# A nanobody against 8-oxo-dGTP diphosphatase

A tyrosine on a strand of the target, an 8-oxo-dGTP diphosphatase from the Terrabacteria group, offered the starting nanobody both an aromatic face and a hydroxyl group. Helices and a short loop completed the site. All structures and changes in binding described here were computed, and none was measured experimentally.

Target sequence: MALTSAAILTIEVGRARIGVKKRGGIDMTKTGKIIRVVGAAIIQDGQVLCLQRGQEMSLAGLWEFPGGKLEVGEIEAQALAREIKEELTLEIEVGDWVTTAEYAYEFATIQLAVYKAKILSGSLTLLEHQASRWVQPQDLMSLDWAPVDIPAAQLLAQEGSSL

Starting nanobody: QVQLQESGGGTVQPGGSLKLSCSAAPEISYIIVIMGWFRQAPGQEREFVAGIGANGGRTYYADSVKGRFTISRDNAMNAVYLQMNSVKAEDTAVYYCAAEVFRRVGGIWILNVYWGQGTQVTVSS

The two are predicted to dock like this:
């Protein structure tokens, strides 16, 4: 098979819309479950920190804003600060909300809220991701983003020099 | 609600070329994730042909068309093109444009897939 993960997702979404659900055998969306996730657009010197998903993860090799799932009782800012510390060994200040998007992947429906953030302290360490890049806003849309991250990336790119 | 308009279908001889076009009417309220082409021959299931992503311009091809077909995009026109070269009889099909598009619903971006009505390509000697 020569198709990448993004092409597979396009085909699978098309199949889901027409009622074909053969992949994996388990339909995680039957419960109506939405997994709430937060992501950080970490900004430094007018650039946005972007992370590449590892090869053993779902959506392997696609780019995303770092973050994770909310735990019970957390508000979004708390979850984001915790996840960034765990994944990147950074202390951040969570800033303005950028946008929220929902995408129905074959494995789950993800609702991602993205917030701007800035680094307070710490040194970047990639504990889960395979790569990172500091990206100028005008170059954000050149990355191969995970679908649910696209609306935030596009809005940040449009914001440009005001970051 | 996103309307896709296809054009460029027709009859072509084996080994010939044909260019298909698909455009989406501009709307300020949506973000295109990927656009592409599927095809369906009589008695067959609809199959993926080629796709192009909005981010990075990354292209995807089915093995059966790789090296013969080229997908390209005009971002200013919200249009995608399929250049079909070295066509074969097995390329005869109805070609459908498709788009994955985020639209804002209740303050949240929600993804939908939209299809064109199809354009016939016939490869005959």

Residues are numbered sequentially along each chain, without an antibody numbering scheme. Every replacement was made in the binder, and each variant was built on and compared with the running best, initially the starting design.

## The binder loops around target P151

The first variant combined I31L, N55Y and F102I. In CDR1, I31 had rested on target P151 and Q154. In CDR2, N55 had contacted target M141 and I150 and hydrogen-bonded to the backbone of L143 and W145. In CDR3, F102 had lain against target Y103, P147 and P151. The calculation strongly disfavored the variant and could not place it reliably. With all three loops altered, no single cause could be assigned.

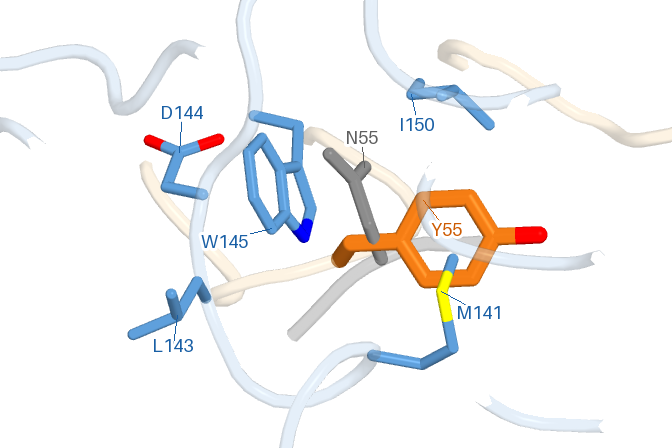
N55Y beside target M141, L143, W145 and I150, with the old side chain gray, the new one orange and target residues blue. Each close-up shows one of several predicted models, with close polar atoms joined by dashes; a bond that most other predictions lack is treated as absent in the text.

Y60F, F102R and L111I came next. Binder Y60 had touched target T4 and A6, while L111 shared target Y103 with F102. This was a far poorer predicted binder, with no dependable pose. Arginine may have been ill suited to a nonpolar surface of tyrosine and proline rings.

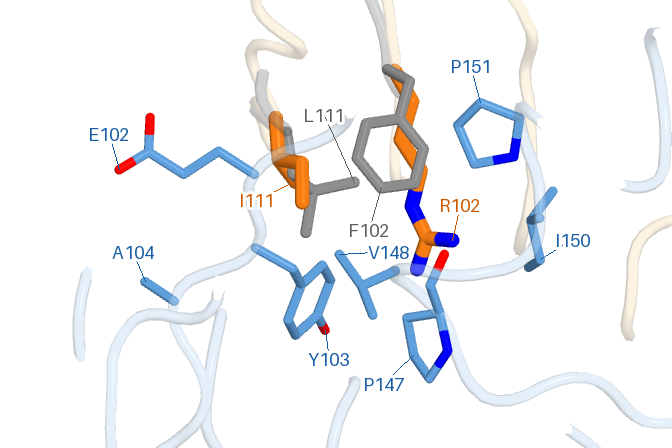
F102R and L111I near target Y103, P147 and P151, with the variant laid onto the earlier pose.

Another variant joined I31K and F102L, both at positions contacting target P151, with G107F, at a glycine that grazed target T100. Binding was predicted to be severely impaired, and the complex was left uncertain. Leucine is hydrophobic but lacks a flat ring, although the new charge or the lost glycine could also have been responsible.

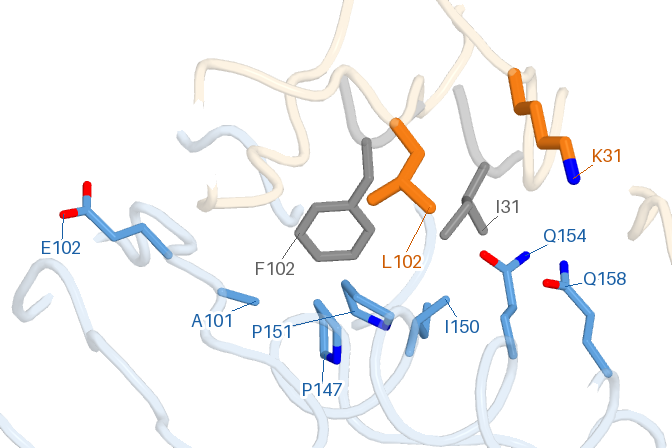
F102L and I31K among target P147, I150, P151 and Q154.

I31L and F102L were then combined with W109R. Binder W109 had hydrogen-bonded to target T99, covered T99, A101 and P151, and paired its backbone with T100 and E102. The variant was heavily disfavored by the calculation, again without a trustworthy pose. Altering so much of the nonpolar cover over target P151 was a plausible cause.

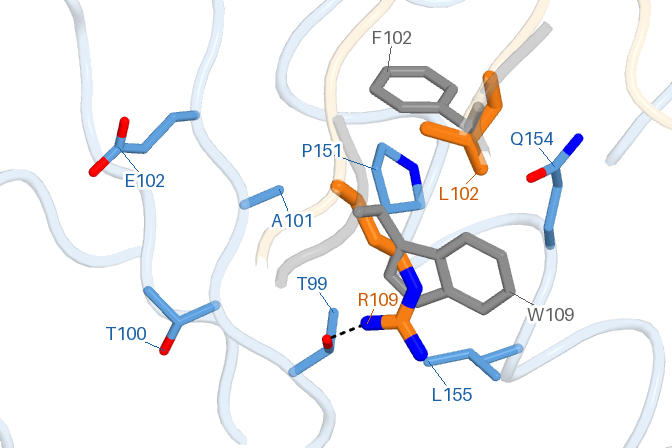
W109R and F102L near target T99, A101 and P151.

## CDR2 and the loop at target D144

G56T, R58D and E100D altered polar contacts. Binder G56 had made a backbone hydrogen bond to target M141, R58 a salt bridge to target D144, and E100 a hydrogen bond to target Y103. Predicted binding was essentially unchanged, and the variant was not kept. T56 only brushed the target loop, D58 sat near the like charge of D144, and binder I110 lost contact with target E102. However, D100 touched target A7 and L9 and hydrogen-bonded to L9 and T10. Either these gains offset the losses, or the original bonds contributed little.

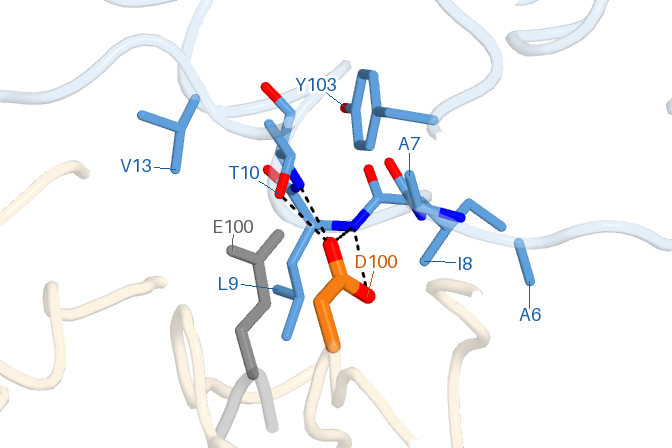
E100D with target A7, L9, T10 and Y103.

I31Y, N55D and G56S changed the residue over target P151 and Q154 together with those bonded to the backbone of the M141–W145 stretch. The result was a much poorer predicted binder whose position could not be established. Aspartate might have been repelled by target D144, or tyrosine might have crowded P151.

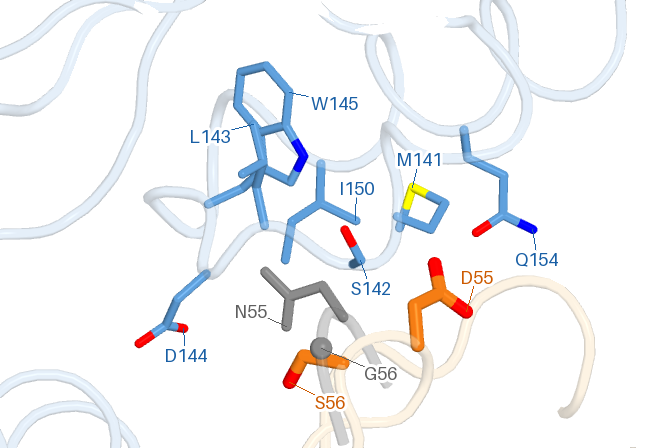
N55D and G56S beside target M141 to W145, with the variant laid onto the earlier pose.

## The rim near target W97 and the flanking loops

R104L alone replaced a CDR3 arginine that had only skimmed target W97. It was predicted to improve binding and became the running best. The pose shifted, but L104 made no lasting contact with the target, so the contacts did not explain the gain.

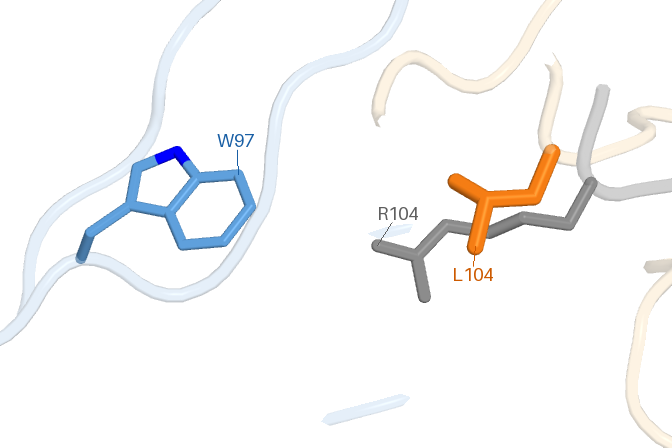
R104L near target W97.

On this background, V33D, G56S and G107Y were introduced. Binder V33 had leaned on target I150, G56 had bonded to the M141 backbone, and G107 had lightly touched target W97 and T100. The calculation disfavored the combination. In a shifted pose, D33 still met I150 and formed a salt bridge with target R17, while Y107 lay against W97 and T100. S56 lacked the backbone bond, and binder I110 left target E102. The new contacts apparently did not repay these losses or the cost of placing a charge beside I150.

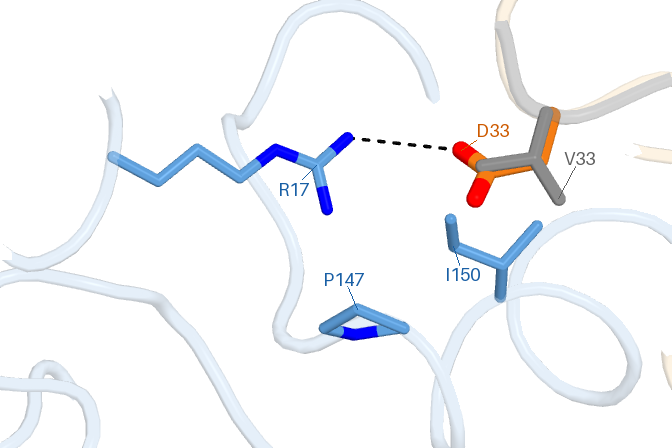
V33D with target R17, P147 and I150.

G107Q was tested alone, at the same glycine bordering target W97 and T100. It left predicted binding about where it was and was not retained. Q107 settled against W97, and binder N55 gained a hydrogen bond to the target L143 backbone. The position evidently had room for a side chain, though filling it brought no clear benefit.

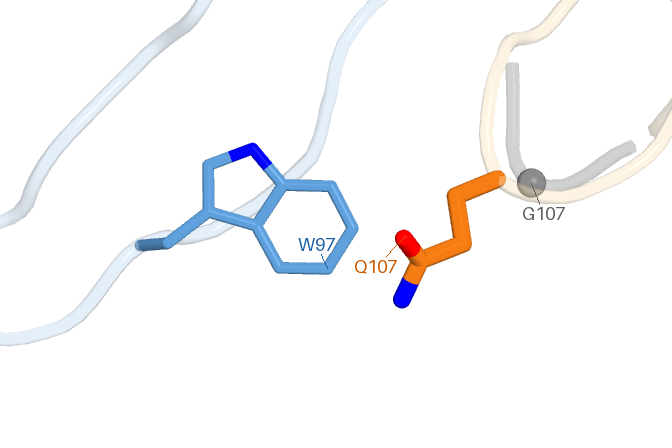
G107Q beside target W97.

I31Q, G56N and R58Q placed amides at the positions contacting target P151 and Q154, the M141 backbone, and D144, respectively. They were predicted to impair binding greatly. Q31 and Q58 held no steady contact, N56 merely grazed the loop, and binder I110 lost target E102, although the backbone of binder Y30 bonded to target Q154. Because an earlier variant had tolerated replacements at 56 and 58, suspicion fell on the loss of nonpolar contact at 31, without proof.

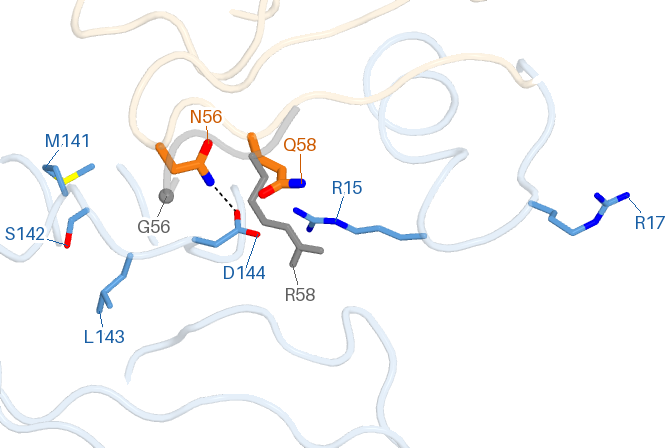
G56N and R58Q near target M141, S142, L143 and D144.

## Target Y103 and the neighboring helices

The next variant carried A54I, Y60I and L111P. Binder A54 had scarcely reached target M141, Y60 by now had no consistent partner, and L111 rested on target Y103. This was a better predicted binder and became the running best. I54 and I60 remained as peripheral as their predecessors and P111 kept the contact with Y103, but the pose moved and binder E100 now also lay against that ring. Proline may have stiffened CDR3 in a useful shape, though its effect was not isolated.

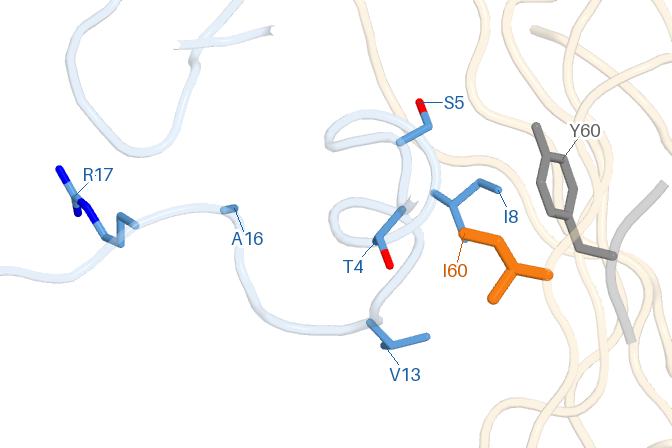
Y60I with target T4, S5, I8, V13, A16 and R17.

V33W, G51L and E100L followed. Binder V33 had contacted target I150, G51 had no steady partner, and E100 had hydrogen-bonded to target T10 and Y103. The calculation was largely indifferent, and the running best stood. In a rearranged complex, W33 reached target I8, P147 and I150, L51 met A6 and L9, and L100 met L9. Binder I34, F38 and E45 engaged target S5, V13 and R17, respectively. Meanwhile, binder F102 lost target Y103 and P147, and I110 lost E102, so one set of contacts seemed to have been traded for another.

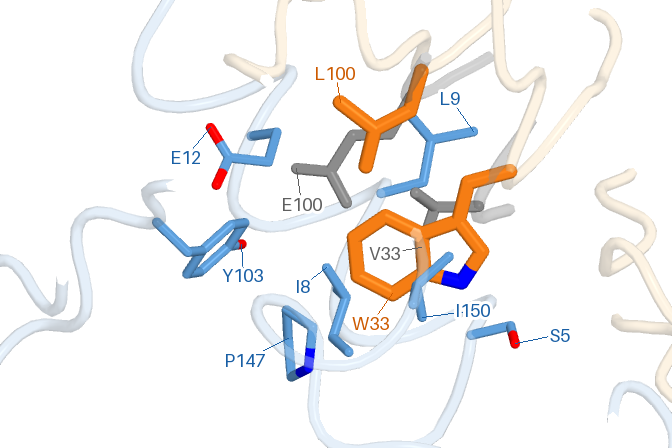
V33W and E100L among target I8, L9, Y103, P147 and I150.

I31V, I54L and F102D altered the contact with target P151 and Q154, the slight touch on M141, and the ring lying against Y103, P147 and P151. The calculation disfavored them sharply and found no reliable arrangement. Burying a carboxylate on that nonpolar patch would be costly, but its effect was again confounded with those of other replacements.

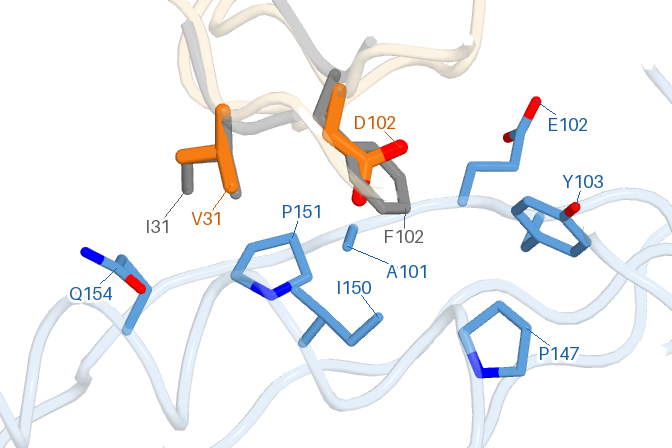
F102D and I31V near target Y103, P147, P151 and Q154, with the variant laid onto the earlier pose.

## The strand at target E102 and the patch around W145

I110S alone replaced a CDR3 isoleucine lying against target E102. It was neither a better nor a poorer predicted binder and was set aside. S110 kept the contact and added a hydrogen bond to E102, which perhaps only replaced one made with water.

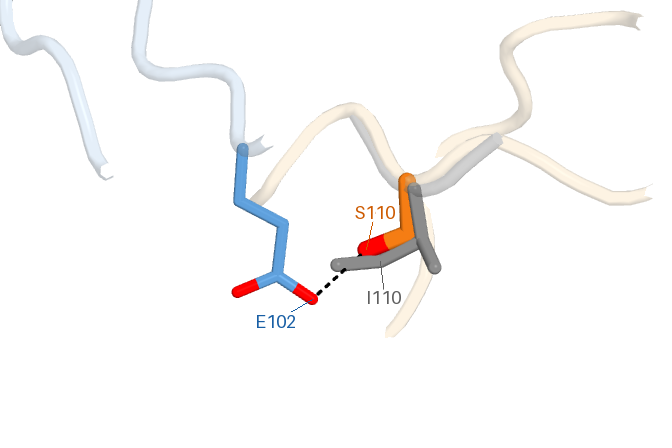
I110S beside target E102.

N55F, I60Y and I110V were then combined. By this stage binder N55 only brushed target M141, L143 and D144, I60 had no regular contact, and I110 lay against target E102. The variant was predicted to improve binding and became the running best. F55 nestled against target M141, W145, I150 and Q154, and binder G56 gained a backbone bond to L143. The restored Y60 contacted target A16 and R17 and hydrogen-bonded to the latter, while V110 hardly reached E102. Either aromatic residue could have supplied the gain. Since the similar N55Y had appeared in a strongly disfavored variant, a ring at 55 was not sufficient in every context.

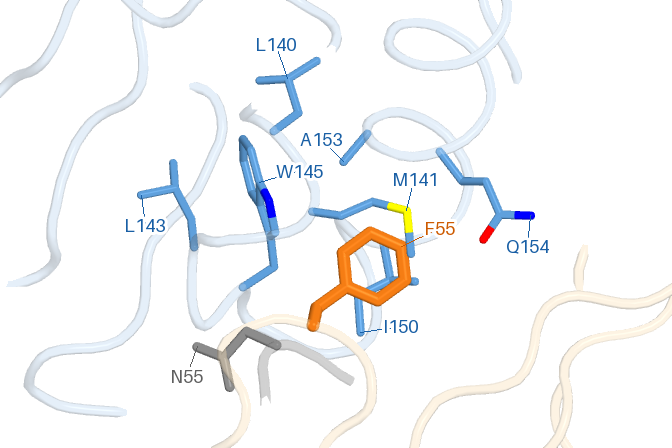
N55F among target M141, W145, I150 and Q154.

## What the target asks of a binder

The best design overall carried A54I, N55F, R104L, I110V and L111P, with position 60 returned to tyrosine. It was a far better predicted binder than the start, and its interface was modelled with confidence.

Final nanobody: QVQLQESGGGTVQPGGSLKLSCSAAPEISYIIVIMGWFRQAPGQEREFVAGIGIFGGRTYYADSVKGRFTISRDNAMNAVYLQMNSVKAEDTAVYYCAAEVFRLVGGIWVPNVYWGQGTQVTVSS

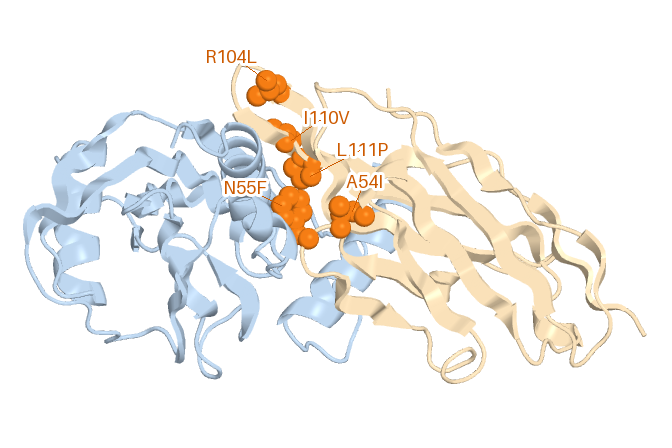
The final complex, with the target pale blue, the binder pale orange and side chains that differ from the start as orange spheres.

The predictions favored nonpolar cover over target Y103, P147, I150 and P151, supplied by binder I31, V33, F102, W109 and P111, with W109 also pairing with the target strand. Every variant that replaced I31 or F102 fared far worse, even with similar side chains, although neither was changed alone. The favored design also had phenylalanine at 55 against target M141 and W145, glycine at 56 for backbone bonding, and tyrosine at 60 beside target R17. Leucine was preferred to arginine at 104, and positions 107 and 110 tolerated polar residues.

The calculations argued against disturbing the cover over target P151, particularly with charged or polar side chains. They also gave little reason to pursue additional salt bridges or hydrogen bonds at the rim, which did not by themselves ensure better predicted binding.